Engineer: The target is uracil-DNA glycosylase from Sphingomonadaceae: MNWASGKDLIDELAGISLANVFNPYRDRCQLHDLPNAPAIRRSNMETIMDAGLAAGADELWVGLELGAKGGRRTGLPLTDEVNLQTCGEYWSSPALARATSGAPVKEETARFVWKAMNGRAGRVFFWNAFPFHTHGPDGIKNRGHTPAEFACMPPILPWLVDALGVERIVALGRPAERALSRMRMPSRYVRHPGRGGGELFLKSI

The starting nanobody is: QVQLVESGGALVQPGGSLRLSCAASGFTVRGKLSRWYRQAPGKEREWVAGMNPNGGLTSYEDSVKGRFTISRDDARNTVYLQMNSLKPEDTAVYYCNVYDGGHYWGQGTQVTVSS

Folding the sequences together gives this model.
């Protein structure tokens, strides 16, 4: 592993194509995406990755996979379209951009994650155990990734911990905790903020 | 023996400048993630500035951006924080952190900004 920049990492991820997996750095949704949506999402993630590599992080918050209403659209883990400006401000970065047309889409997970970030003293970086959106044959319904799909991925999470100098890993939900455990990466479990878990998440994070 | 030692903290008037040094011994700072934190009385330690391992990317907390500069001198095995246009709000103990498979922390240097 020798990623020296956000561009290096995202270029490698953008080369991956798997059945029933939406790769936001390569694939374009015909319904909502702008013609250049993959390039916009690459730029978003490269910007945040470079900011993270410069700043380091005290904690790494890890979800399972990109959500259909969040990272699938933005290219940013745990970050929906309505929080793009907040994310840019957190990283003292240039403004991040929408990759889609129409009204911005909200994600319950991202709402609570960014609420938890307000006033927080430590530096937090976001990632997922599987860096893409996995879906059923209809292209919409979220699912979990398979061991075979995971085996196609470069070993990003071990690299991130070292590259960012991460002291603590937080697993958002039991599926993320189990994925991290299979990678031999100890984590602190918290209740996933989605599906009505937001207040429990806020109490435990 | 592995050690980080901060120095350069002082009492200074608002608008003044200081350069903090963080000298490493027992390991090299070249190629390592370097960061500065600060802790004001009664507050949690907060991140101030960071520099990636190859030195090409830097990042700063909003309240210090444009006033503070992190840098590194590999020959002297030392990380620096140049602090300009100092404000009373910058009063804190400043800590250096270097990551090399584990976290190394200094004991801190006191910066006080008052008239």
């Amino acid at each position: 592993m020798n990623w020296a920049s956000g561009k290096d990492l995202i270029d490698e991820l953008a080369g991956i194509s798997l059945a029933n997996v939406f790769n936001p750095y390569r694939d374009r949704c015909q319904l909502h995406d702008l013609p250049n949506a993959p390039a916009i999402r690459r730029s978003n993630m490269e910007t945040i990755m470079d900011a993270g590599l410069a700043a380091g992080a005290d904690e790494l918050w890890v979800g399972l996979e990109l959500g259909a209403k969040g990272g699938r659209r933005t290219g940013l883990p745990l970050t929906d379209e309505v929080n793009l400006q907040t994310c840019g401000e957190y990283w003292s970065s240039p403004a991040l951009a929408r990759a889609t047309s129409g009204a911005p889409v909200k994600e319950e997970t991202a709402r609570f994650v960014w609420k938890a970030m307000n006033g927080r003293a430590g530096r937090v970086f976001f990632w997922n155990a599987f860096p893409f959106h996995t879906h059923g044959p209809d292209g919409i319904k979220n699912r979990g990734h398979t061991p075979a799909e995971f085996a196609c991925m470069p070993p990003i999470l071990p690299w991130l911990v070292d590259a960012l100098g991460v002291e603590r890993i937080v697993a958002l939900g039991r599926p993320a905790e189990r994925a991290l455990s299979r990678m031999r990466m100890p984590s602190r479990y918290v209740r996933h903020p989605g599906r009505g878990g937001g207040e429990l998440f806020l109490k435990s994070i | 023996q592995v050690q980080l030692v901060e120095s350069g903290g002082a009492l200074v008037q608002p608008g003044g400048s200081l350069r903090l040094s963080c000298a490493a011994s027992g390991f090299t700072v070249r190629g390592k993630l370097s960061r500065w934190y600060r802790q004001a009385p009664g507050k949690e330690r907060e991140w101030v500035a960071g520099m990636n391992p190859n030195g090409g990317l830097t990042s700063y907390e909003d309240s210090v951006k444009g006033r503070f500069t992190i840098s590194r001198d590999d020959a002297r095995n030392t990380v620096y924080l140049q602090m300009n246009s100092l404000k009373p709000e910058d009063t804190a103990v400043y800590y250096c952190n270097v990551y090399d498979g584990g976290h190394y922390w200094g004991q801190g240097t006191q910066v006080t900004v008052s008239s």

Analyst: All structures, and whether an edit helps, hurts or preserves binding, are computed rather than measured.

Engineer: Numbering sequentially along each chain, can I order N52R/S59R/Y99D without worrying about losing binding?

Analyst: No, predicted binding drops sharply. Binder N52 and S59 start beside target A54, while binder Y99 hydrogen-bonds to target D162. The variant has no reliable pose. The arginines may crowd the target helix, and aspartate may repel D162.

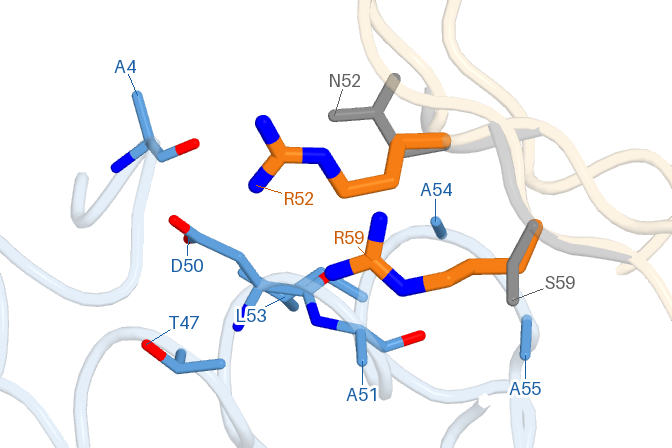
S59R/N52R overlaid on the earlier pose near target D50 and A54, with old side chains gray, new ones orange and target residues blue. These views use one predicted model apiece and draw its polar contacts as dashes; a bond that most other predictions lack is treated as absent in the text.

Engineer: Is the G50N/S59V/H103N variant going to bind the target worse?

Analyst: Yes, far worse in the prediction, with no convincing placement. Binder G50 and S59 face target A54 and A55, where room may be limited. Binder H103's hydrogen bond to the target's G165 backbone is also at risk.

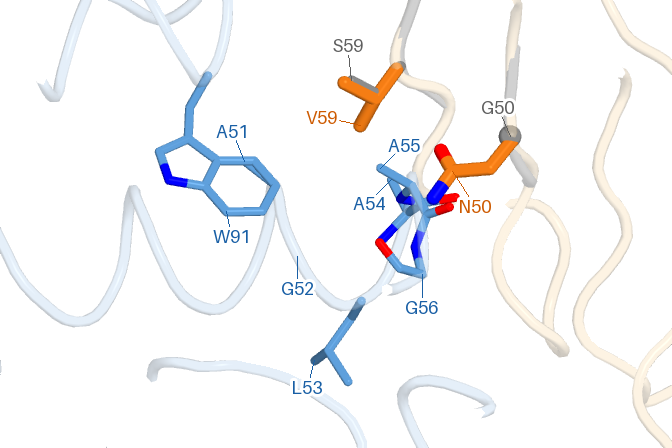
S59V/G50N overlaid on the earlier pose near target A54 and A55.

Engineer: Is N52Q/L57R/Y99F expected to increase affinity?

Analyst: No, a large decrease is expected, and the pose becomes uncertain. Binder L57 originally rests against target D50 and A54, and phenylalanine at binder 99 lacks the hydroxyl for bonding to target D162. Either change could matter, as could N52Q.

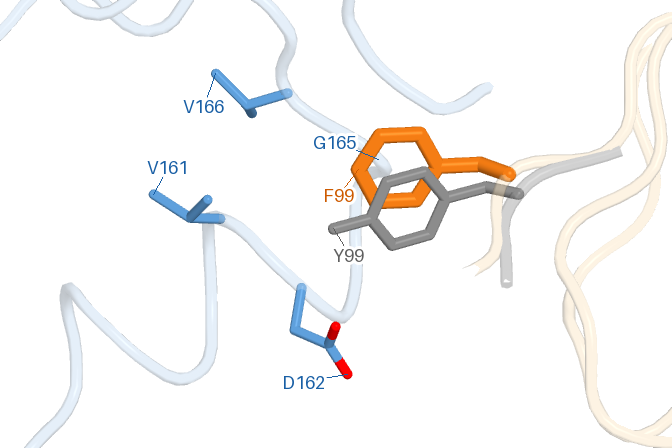
Y99F overlaid on the earlier pose near target D162 and G165.

Engineer: Can I order L33I/N52Y/H103N and count on keeping binding?

Analyst: No, a steep loss is predicted, with no dependable pose. In the starting design, binder L33 touches target G56 and L164, and binder H103 meets target G165 and E167. Disturbing those contacts or adding a bulky ring at binder 52 might be responsible.

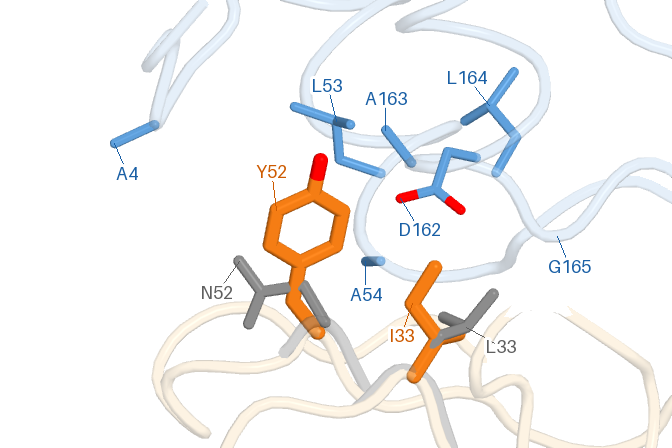
L33I/N52Y overlaid on the earlier pose near target L53, A54 and L164.

Engineer: Is N52I alone going to bind worse?

Analyst: No, it is predicted to bind far better, and becomes the best design so far. Asparagine only grazes target L53 and A54, whereas isoleucine nestles against target S5, D50 and A54. A compact hydrophobic side chain probably suits this partly nonpolar patch.

The pose also shifts. Binder R35 gains hydrogen bonds to the target backbone at L53 and A163, binder L33 trades target G56 and L164 for L53, and binder Y37 loses its bond to target D58.

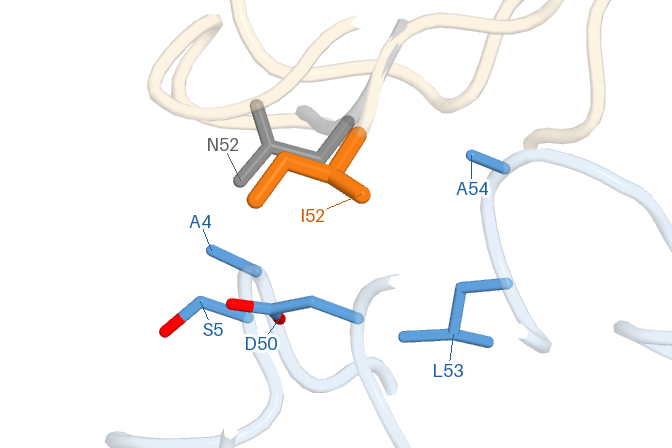
N52I near target S5, D50 and A54, with the old binder overlaid on the new pose.

Engineer: With N52I kept, is L33I expected to raise affinity?

Analyst: No, little change is expected, so leucine stays. Isoleucine still touches target L53 and exchanges target A163 for A4. Binder I52 gains contact with target L53, while binder N54 loses its backbone bond to target A4. These changes may roughly cancel.

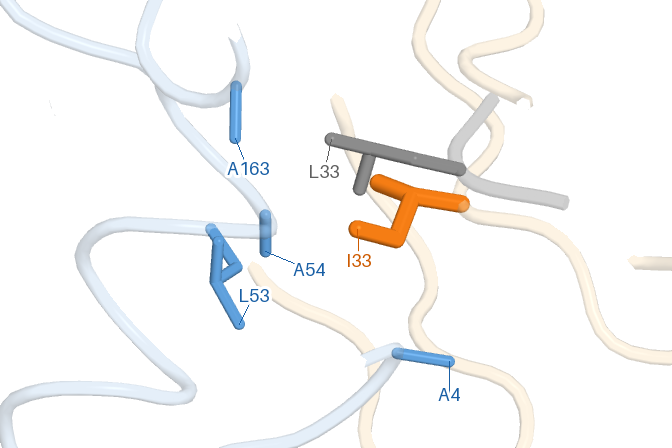
L33I near target A4, L53 and A163.

Engineer: Can I order I52S without risking binding?

Analyst: No, computed binding falls heavily, and no clear pose emerges. Serine is probably too small and polar to replace isoleucine against target S5, D50 and A54.

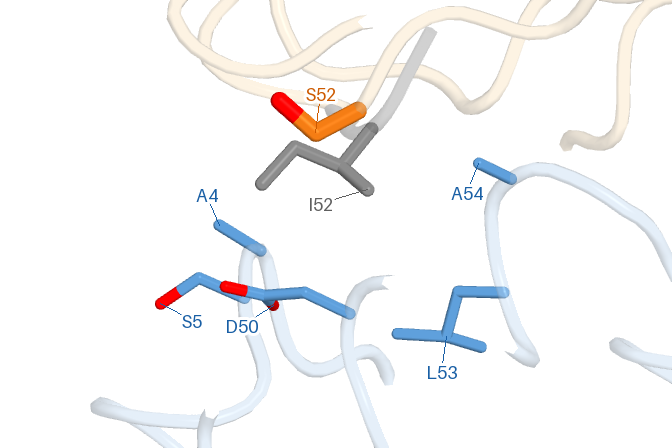
I52S overlaid on the earlier pose near target S5, D50 and A54.

Engineer: Will R30S/N54S/L57S bind worse?

Analyst: No, far better by prediction, so all three edits join the best design so far. Binder S54 keeps asparagine's backbone-to-backbone hydrogen bond with target A4 and now also fits against that residue, perhaps because it is smaller. Binder 57 touches target D50 either way, and binder 30 has no lasting contact before or after. No single edit can take the credit.

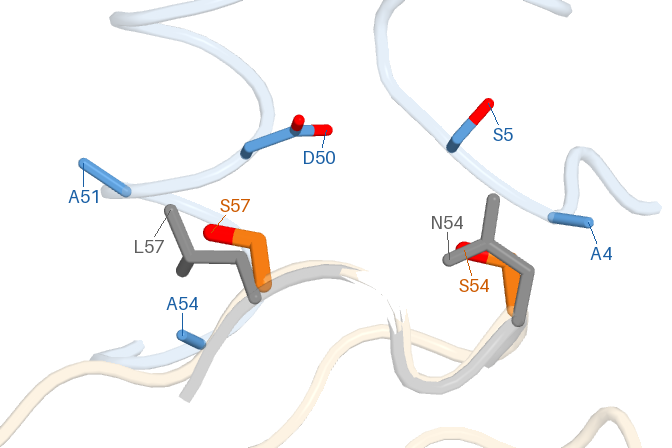
N54S/L57S near target A4, S5 and D50.

Engineer: Should I expect higher affinity from R35Y/S59Q/Y99F?

Analyst: No, expect a large decrease, with the pose unresolved. Binder R35 hydrogen-bonds to the target backbone at L53, A54 and A163, a network tyrosine is unlikely to reproduce. The variant also enlarges binder 59 near target A51 and removes the hydroxyl facing target D162, so the cause isn't isolated.

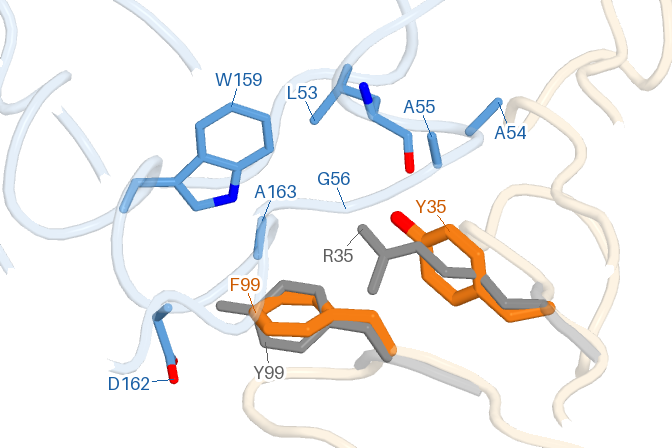
R35Y/Y99F overlaid on the earlier pose near target L53, A54, D162 and A163.

Engineer: Can I order H103T without losing binding?

Analyst: No, a major loss is predicted, leaving no trustworthy pose. Binder H103 hydrogen-bonds to the backbone of target D162, and threonine may be too short to reach it.

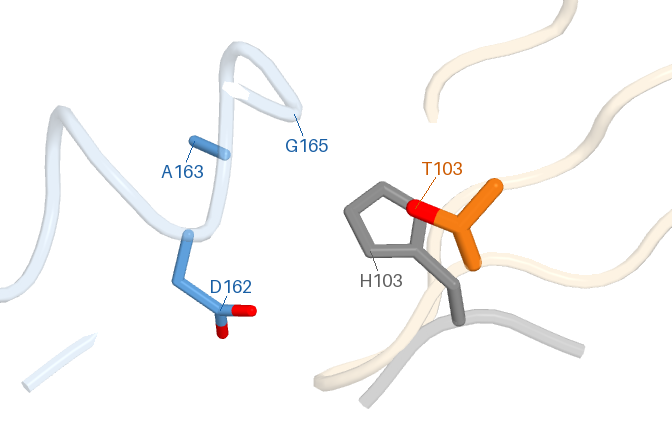
H103T near target D162, A163 and G165.

Engineer: Is S54Y going to weaken binding?

Analyst: Yes, greatly, as modelled. Tyrosine still touches target A4, but the backbone hydrogen bond disappears. Binder L33, I52 and S57 also lose contact with target A163, S5 and D50, respectively. The ring may push the binder loop out of position.

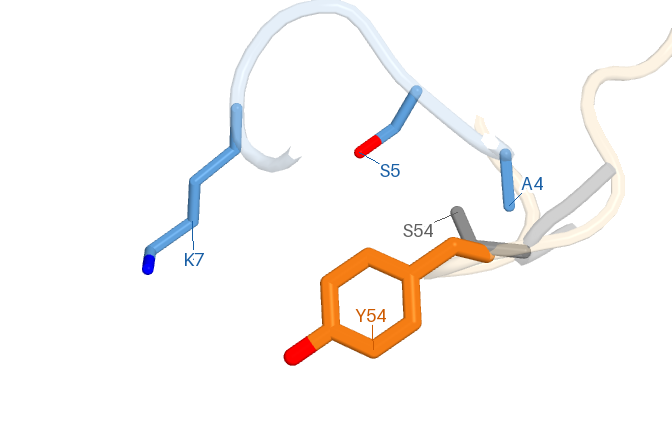
S54Y near target A4, S5 and K7.

Engineer: Is P53K/Y99F/G101Y expected to increase affinity?

Analyst: No, a sharp decrease is expected, without a credible pose. Binder P53 lies against target A4, while binder Y99 bonds to target D162 and binder G101 skims it. Losing proline's rigidity, tyrosine's hydroxyl or glycine's flexibility could each contribute.

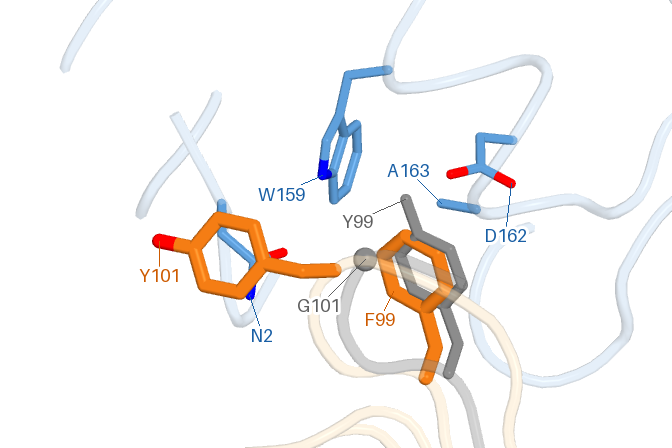
Y99F/G101Y near target W159, D162 and A163.

Engineer: Can I order S59F without worrying about binding?

Analyst: Yes, binding is predicted to improve, making this the best design so far. Serine hardly reaches target A51 and A54, whereas phenylalanine lies against both and D50. Small alanines plausibly leave a flat helix face for the ring to cover, outweighing binder S57's lost contact with target D50.

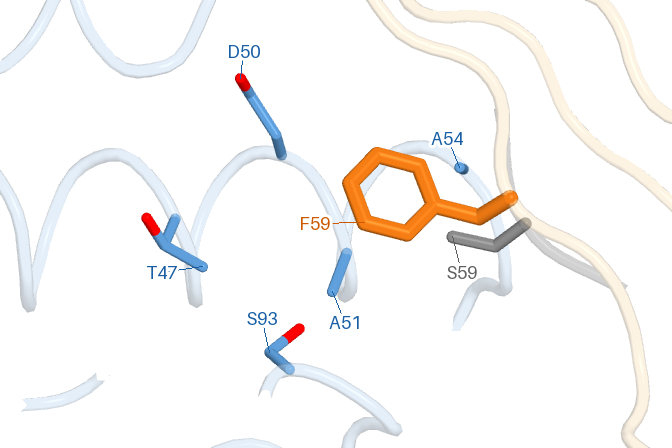
S59F near target D50, A51 and A54.

Engineer: Is the L33M/S54G/Y99F variant going to bind worse?

Analyst: Yes, the prediction is far worse. Binder G54 loses the backbone bond and contact with target A4, possibly through added flexibility. Binder F99 still touches target D162 and A163 but makes no hydrogen bond. Binder M33 swaps target A163 for W159, and binder I52 gains target L53 and A54. The new contacts apparently cannot offset the lost bonds.

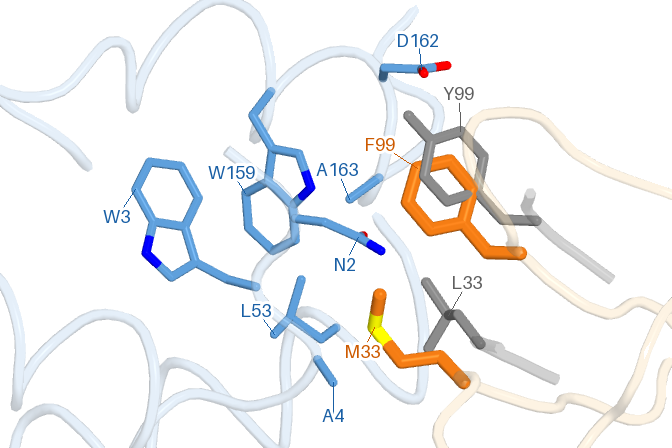
L33M/Y99F near target L53, W159 and D162.

Engineer: Is I52Y/P53S/F59S expected to raise affinity?

Analyst: No, a large drop is expected. Binder Y52 adds hydrogen bonds to the target backbone at W3 and S5, and binder S53 touches target A4 and S5. However, binder S54 loses its hold on target A4, and serine at binder 59 only brushes the helix. Those losses seem to dominate.

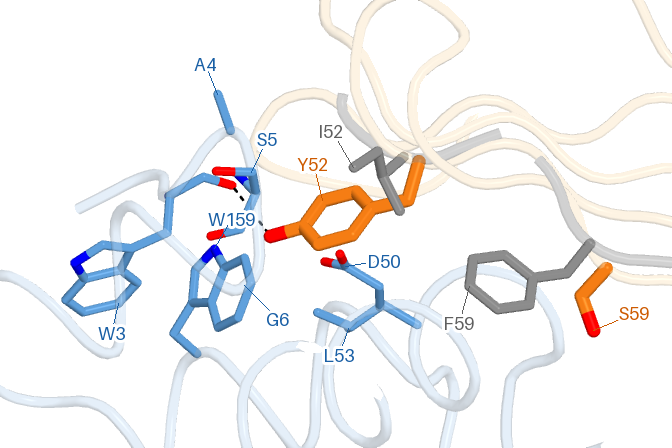
I52Y/F59S near target W3, A4, S5 and D50.

Engineer: Which design is best overall?

Analyst: The one carrying R30S/N52I/N54S/L57S/S59F, predicted to bind far better than the start: QVQLVESGGALVQPGGSLRLSCAASGFTVSGKLSRWYRQAPGKEREWVAGMIPSGGSTFYEDSVKGRFTISRDDARNTVYLQMNSLKPEDTAVYYCNVYDGGHYWGQGTQVTVSS

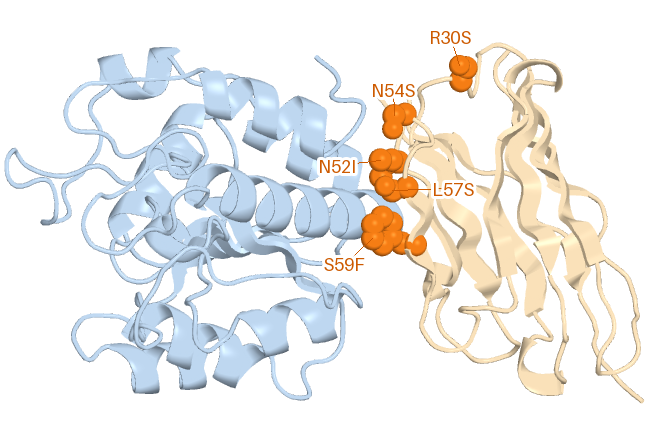
The final complex, with the target pale blue, the binder pale orange and side chains changed from the start as orange spheres.

Engineer: What does this target want from a binder?

Analyst: The predictions favor hydrophobic cover for the target helix around D50 to A54, with compact isoleucine at binder 52 and phenylalanine at 59, supported by W47 and leucine or isoleucine at 33. Against target A4, they favor binder P53 and a small serine at 54 that preserves the backbone hydrogen bond.

They also favor keeping the polar anchors: binder R35 and H103 bonded to the target backbone, and binder Y99 to target D162, although R35 and Y99 are only changed alongside other edits. They argue against serine at binder 52, tyrosine at 54 and threonine at 103, and against giving up these anchors for extra contact elsewhere.